User: What chemical problem does the RNA 2',3'-cyclic phosphodiesterase from a Gemmatimonadota bacterium pose for a minibinder?

Reply: Its site mixes arginine-rich loops with strands bearing aromatic and polar side chains. A binder must accommodate charged groups that water already solvates well, while also fitting nonpolar surfaces. All structures and binding effects here are computed estimates that experiments would have to confirm.

User: The target sequence is: MRIFVAVNFPARLRQKIARLSRPLQEAGVPGRWTEVDHVHLTLKFIGEVPLERVDPIAAALEEVAGSFRPFEMKFGPIGAFPSPRRPRVVWLGVEPTPELRFIKDDLERRLAELGIAREERPYQPHVTLGKAPRAAEAGEFRRLEEVARSLRVPDVYRVTHLDLMKSQLGAEGAVHTRLVAARMGPRG

The starting binder is: MVEELVKFIEKMLGRKLTEEQLRKLRKNISEKKSPGQIFASIFENSEDYENAKKKLKNEDFADALFNILEDLGIDEPDDFSFLFQ

Each trial makes substitutions in the parent, the best binder so far. For the first, summarise the binding consequence of Asp63Tyr+Asn67Glu+Glu31His.

Reply: Predicted binding is greatly reduced, so the parent stays. Binder Asp63 forms salt bridges with target Arg86 and Arg88, Asn67 hydrogen-bonds to target Arg88 and Arg134, and Glu31 only grazes the target. The variant has no reliable modelled placement, so its contacts are unknown and no single substitution can be blamed.

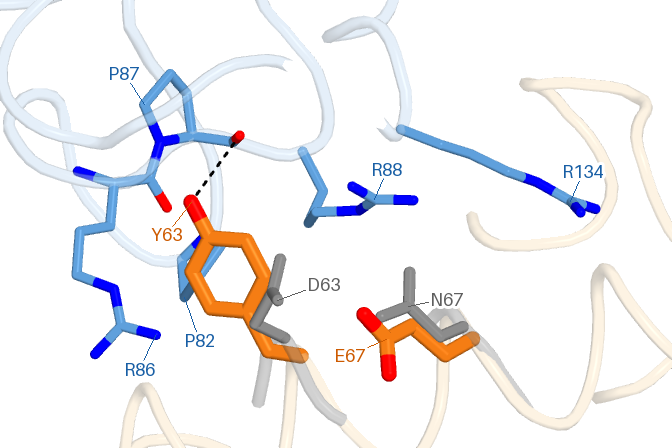
Asp63Tyr+Asn67Glu near target Arg86, Arg88 and Arg134, with old side chains gray, new ones orange and target residues blue. Only one of the repeated predictions is pictured each time, with dashes for its possible hydrogen bonds; a bond that most other predictions lack is treated as absent in the text.

User: Where does Gln37Glu stand relative to the parent?

Reply: Behind it in predicted binding, so it is dropped. Binder Gln37 hydrogen-bonds to the backbone of target Phe45. The variant's position is uncertain, but glutamate lacks the amide's hydrogen-bond donor, which may be what that backbone needs.

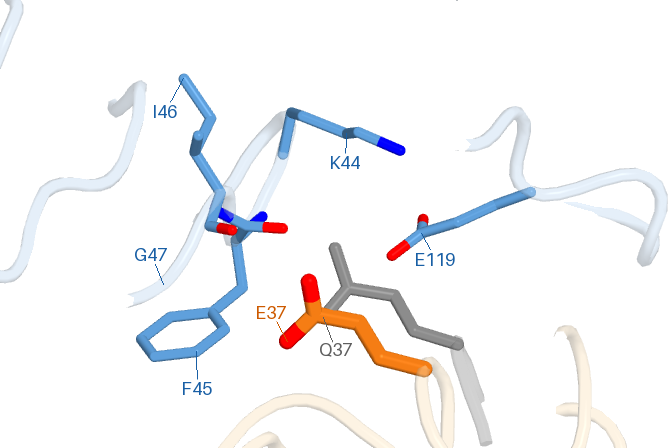
Gln37Glu near target Phe45, Ile46 and Gly47.

User: Should Asp60Leu+Asn67Lys+Glu76Gln be avoided?

Reply: Yes, predicted binding drops. In the parent, Asp60 pairs with target Arg86, Asn67 bonds to target arginines, and Glu76 rests against target Phe45. No dependable arrangement emerges for the variant. Removing acids and adding lysine plausibly suits this positive surface poorly.

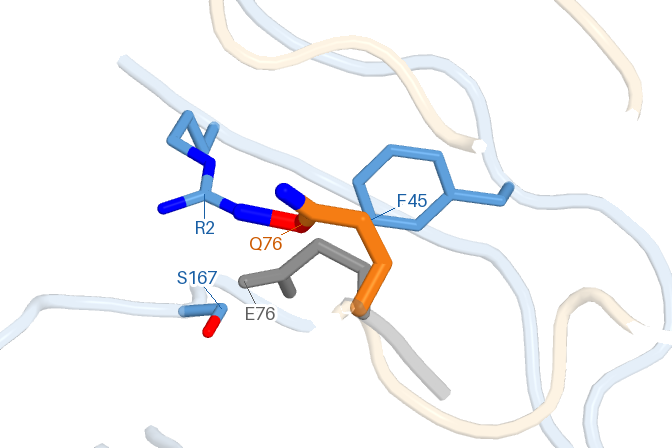
Glu76Gln near target Arg2, Phe45 and Ser167.

User: True or false: Asp75Lys+Asp79Tyr+Phe80Trp would outperform the parent.

Reply: False, it is predicted to underperform badly. Binder Asp75 bonds through its backbone to target Lys131, Asp79 sits near the like-charged target Glu119, and Phe80 brushes target Phe81. The variant cannot be placed with confidence. Any relief of repulsion at 79 may be outweighed by added bulk or by lysine facing lysine.

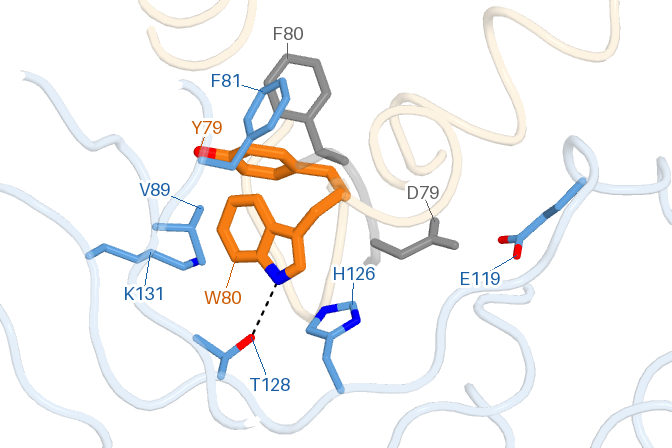
Phe80Trp+Asp79Tyr near target Phe81, Glu119 and Lys131.

User: I only have budget for variants that improve binding. Does Gly36Asp+Gln37Lys+Glu59Asp qualify?

Reply: It doesn't; predicted binding falls steeply. Binder Gly36 lies at the fringe of target Glu119 and Arg121, Gln37 makes its bond to the target backbone, and Glu59 hydrogen-bonds to target Ser83. The shorter aspartate might not reach that serine, but the variant's placement is too uncertain to tell.

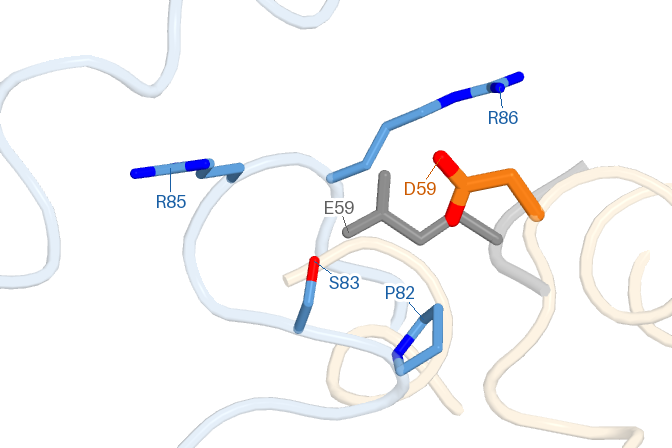
Glu59Asp, with the variant laid onto the parent's pose, near target Pro82, Ser83 and Arg86.

User: What does Pro77Lys do to binding?

Reply: It reduces predicted binding, and the parent stands. Binder Pro77 only skims target His40, Thr42 and His176, and the new contacts are unresolved. Proline may matter for shaping the start of the binder's last helix.

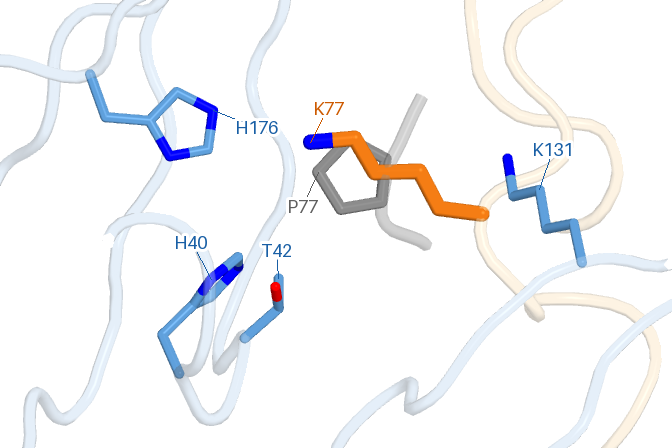
Pro77Lys near target His40, Thr42, Lys131 and His176.

User: How does Phe66Leu+Asn67Tyr+Glu70Val compare with the parent?

Reply: It is predicted to be far behind. Binder Phe66 lies against target Arg88 and Val89, while Asn67 hydrogen-bonds to that arginine and Glu70 forms a salt bridge with it. No trustworthy complex results, perhaps because so much of the arginine's setting changes at once.

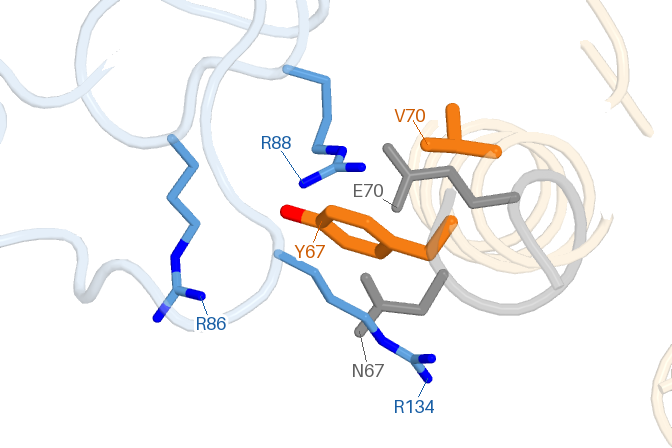
Asn67Tyr+Glu70Val near target Arg86, Arg88 and Arg134.

User: Is Glu44Asp one to avoid?

Reply: No, it boosts predicted binding and becomes the parent. Neither acid at this binder loop position makes steady contact with the target. Elsewhere, binder Tyr49 gains a hydrogen bond to target Arg121, Asp75 a salt bridge to target Lys131, and Gln85 contact with target Pro122, while Asp63 loses its bridge to target Arg86. The effect appears indirect, and the contacts don't reveal how it arises.

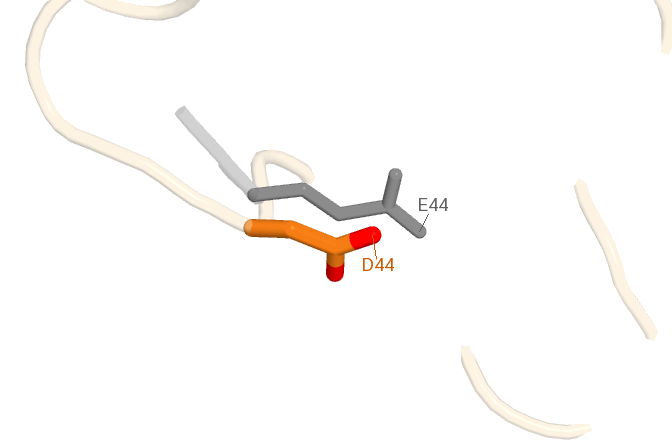
Glu44Asp, with the old binder laid onto the new pose and no target residue close enough to draw.

User: True or false: Gln37Leu+Phe66Met+Phe84Trp would beat this parent.

Reply: False, it is expected to do much worse. Leucine cannot make Gln37's side-chain hydrogen bond. Binder Phe66 nestles against target Phe81, Arg88 and Val89, and Phe84 against target Phe81, Trp91 and His126. Changing those rings may spoil the fit, though the variant's contacts remain undetermined.

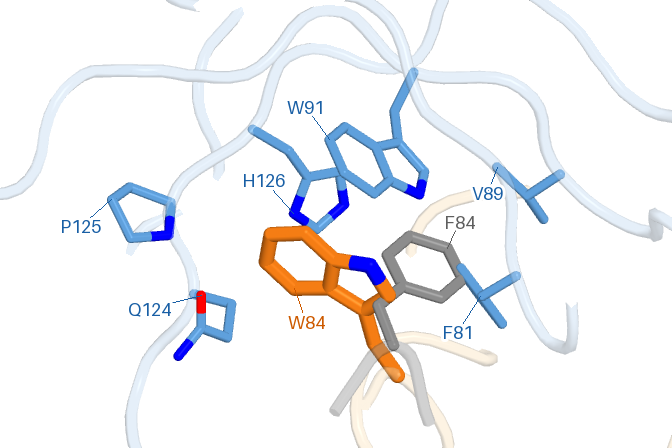
Phe84Trp near target Phe81, Trp91 and His126.

User: Does Asp75Tyr earn a place in a budget reserved for improvements?

Reply: It doesn't; predicted binding goes down sharply. Binder Asp75 holds target Lys131 by a backbone hydrogen bond and a salt bridge. The variant finds no convincing placement, suggesting that a large ring suits this loop position poorly.

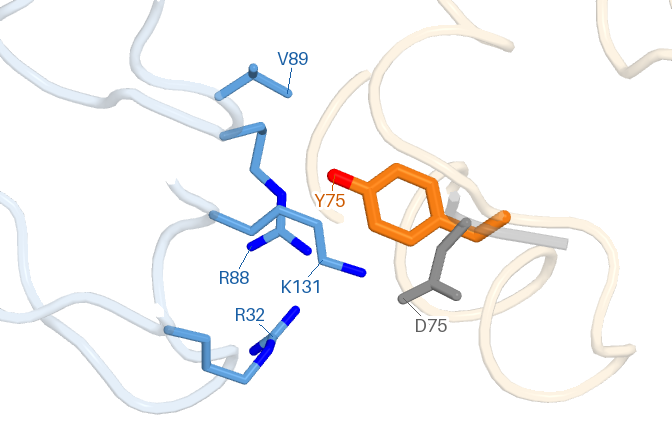
Asp75Tyr near target Arg32, Arg88 and Lys131.

User: Summarise the effect of Glu31Arg+Phe66Tyr+Ser81Ala.

Reply: Predicted binding is reduced, so none is kept. Binder Glu31 now shares a backbone hydrogen bond with target Glu48, Phe66 lies against target Phe81 and Val89, and Ser81 scarcely reaches target His126. Tyrosine's hydroxyl could be awkward beside nonpolar neighbors, but without a reliable structure that is conjecture.

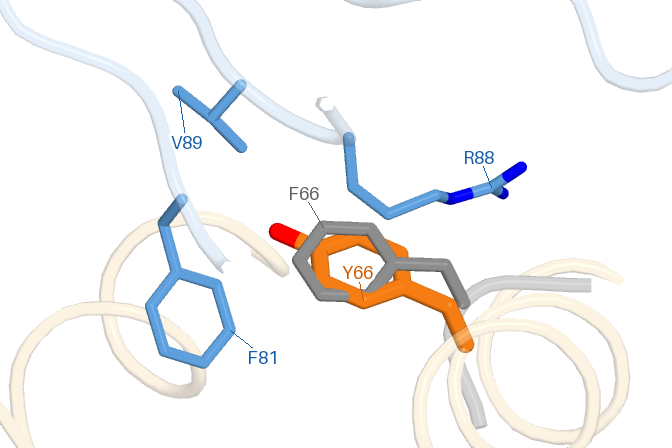
Phe66Tyr near target Phe81, Arg88 and Val89.

User: Where does Asn67Asp+Asp78Thr+Phe82Arg rank against the parent?

Reply: Far behind, by prediction. Binder Asn67 bonds to target Arg88 and Arg134, Asp78 hydrogen-bonds to target His40, Thr42 and Thr128, and Phe82 leans on target Arg121. The variant's arrangement is unclear. Disturbing the aspartate's network or setting arginine against arginine could each contribute.

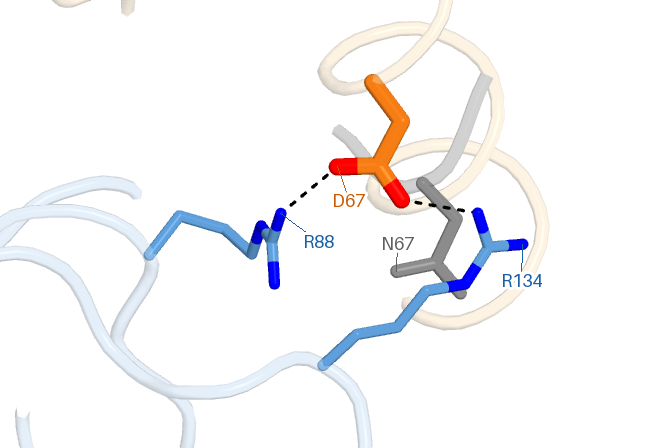
Asn67Asp near target Arg88 and Arg134.

User: Should I steer clear of Lys32Gly+Asp63His+Ser81Met?

Reply: No, predicted binding rises, and this becomes the parent. Binder Lys32 had only glancing contacts, whereas Gly32 bonds through its backbone to target Arg2. His63 gives up aspartate's salt bridge to target Arg88, but lies against target Pro82, Arg86 and Arg88 and hydrogen-bonds to the Arg86 backbone. Met81 reaches target Phe81, Trp91 and His126, where serine made little contact. The binder also shifts, and its Asp75 swaps a salt bridge with target Lys131 for one with target Arg2. Fuller surface contact may explain the gain, but the credit belongs to the set.

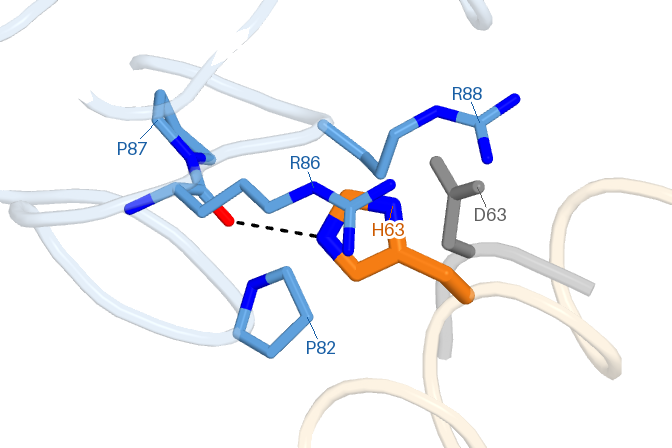
Asp63His near target Pro82, Arg86, Pro87 and Arg88.

User: True or false: Arg23Glu+Lys53Phe+Asp75Asn would outperform that parent.

Reply: True, it is predicted to, and all three carry forward. Binder position 23 makes no steady contact before or after. Phe53 settles against target Arg121, where lysine had no lasting partner; aromatic rings often stack well with arginine. Asn75 loses the salt bridge to target Arg2, keeps the backbone bond to target Lys131 and adds a side-chain bond to that lysine. The binder moves again, letting its Glu70 pair with target Lys131 and its Glu76 meet target Leu169.

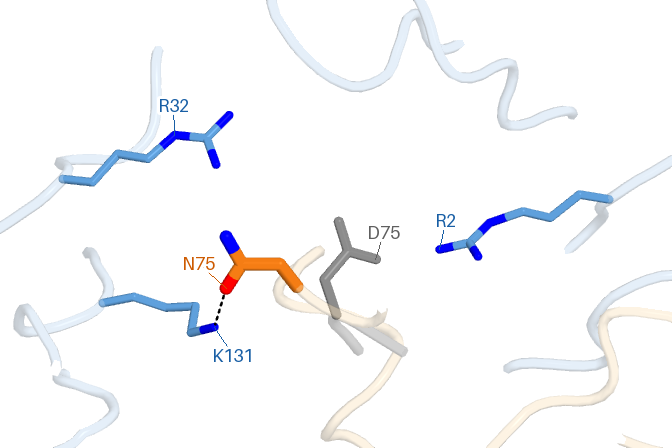
Asp75Asn near target Arg2, Arg32 and Lys131.

User: If I pay only for gains, does Ala40Arg+Glu70Lys+Phe80Trp qualify?

Reply: It doesn't; predicted binding goes far down. Binder Arg40 gains a salt bridge to target Glu120, where alanine made little contact. However, Lys70 loses glutamate's bridges to target Arg88 and Lys131, and Trp80 only brushes the lysine that Phe80 rested on. Binder His63 also loses its bonds to target Arg88. Charge reversal at 70 is a plausible cause, though it is not isolated.

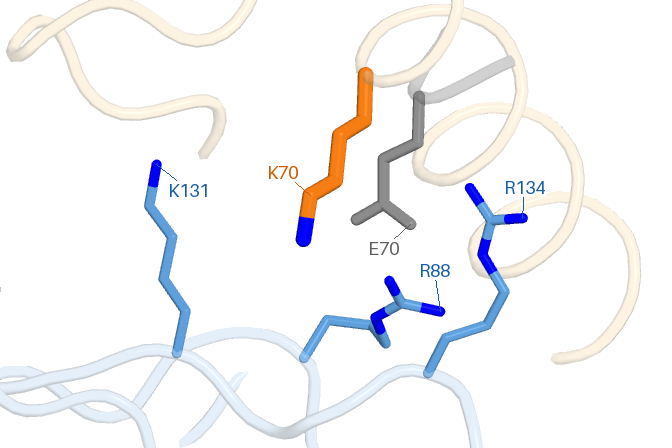
Glu70Lys near target Arg88, Lys131 and Arg134.

User: What is the binding consequence of Asn67Asp alone?

Reply: Predicted binding is reduced, so asparagine stays. Binder Asn67 hydrogen-bonds to target Arg88 and rests against target Arg134. Aspartate forms salt bridges with both, while binder Met81 loses contact with target Phe45. The local contacts don't explain the decline, and they caution that extra salt bridges need not help.

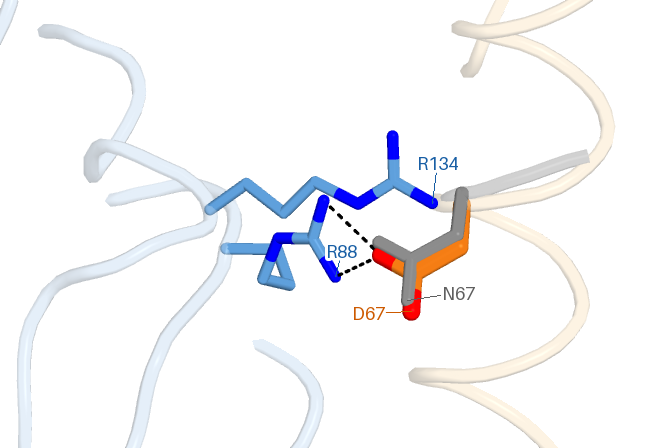
Asn67Asp beside target Arg88 and Arg134.

User: Where does the reversion Asn75Asp stand?

Reply: Behind the parent in predicted binding, so it is not kept. Binder Asp75 makes backbone bonds to target Arg32 and Lys131 but lacks asparagine's side-chain bond to the lysine. Binder Phe84 also loses its backbone bond to target Gln124. This isolates a preference for the amide in this parent, possibly through hydrogen-bond geometry.

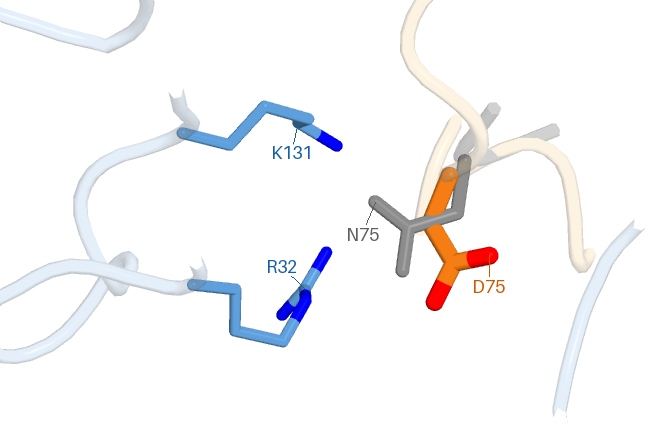
Asn75Asp near target Arg32 and Lys131.

User: Should Asp79Asn be avoided?

Reply: Yes, predicted binding drops and the parent remains. Binder Asp79 now forms a salt bridge with target Arg2, whereas asparagine merely rests against target Phe45. The binder shifts, gaining some contacts but losing Gln37's bond to the target Ile46 backbone and Asn75's side-chain bond to target Lys131. Here the charge seems to help hold the binder in position.

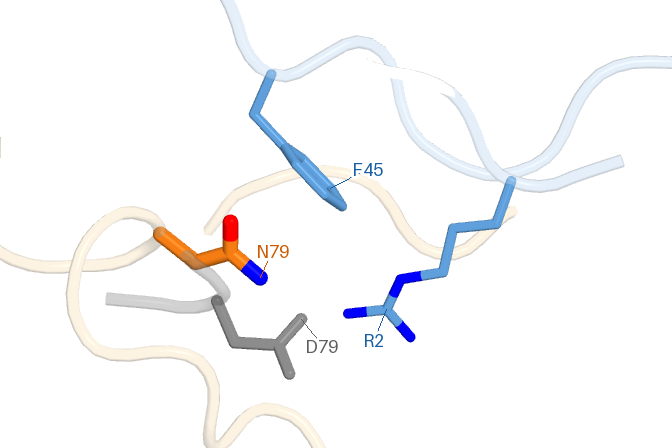
Asp79Asn near target Arg2 and Phe45.

User: Which design is best overall?

Reply: The one carrying Arg23Glu+Lys32Gly+Glu44Asp+Lys53Phe+Asp63His+Asp75Asn+Ser81Met. It is predicted to bind far better than the start, with a confidently modelled interface.

Its sequence is: MVEELVKFIEKMLGRKLTEEQLEKLRKNISEGKSPGQIFASIFDNSEDYENAFKKLKNEDFAHALFNILEDLGINEPDDFMFLFQ

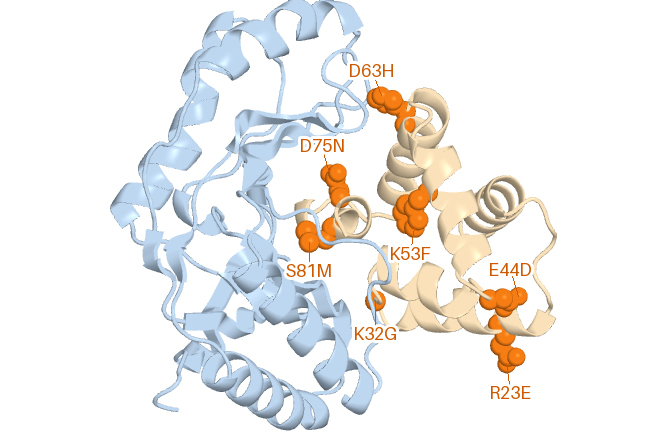
The whole final complex, with the target pale blue, the binder pale orange and side chains that differ from the start as orange spheres.

User: What does this target want from a binder?

Reply: The predictions favor selectively placed acids: binder Glu59 against target Arg85, Asp60 against Arg86, Glu70 against Arg88 and Lys131, Asp71 against Arg134, and Asp79 against Arg2. Binder Asp78 adds hydrogen bonds to target His40 and Thr42. Single substitutions support the acid at 79, but favor neutral amides at binder positions 37, 67 and 75, along with Pro77 and Asp44.

The modelled interface also rests on rings and nonpolar side chains. Binder Phe66 and Phe84 cover target Phe81 and Val89, Met81 ends up against target Phe45 and His126, His63 fits the target loop around Arg86, and Phe53 meets target Arg121. These were changed only in combinations, so their individual worth is less certain.

The predictions discourage a bulky ring at binder position 75 and, more tentatively, new positive charges facing the target's arginines and lysines. Above all, they argue against assuming that every basic target residue is best met with an acid.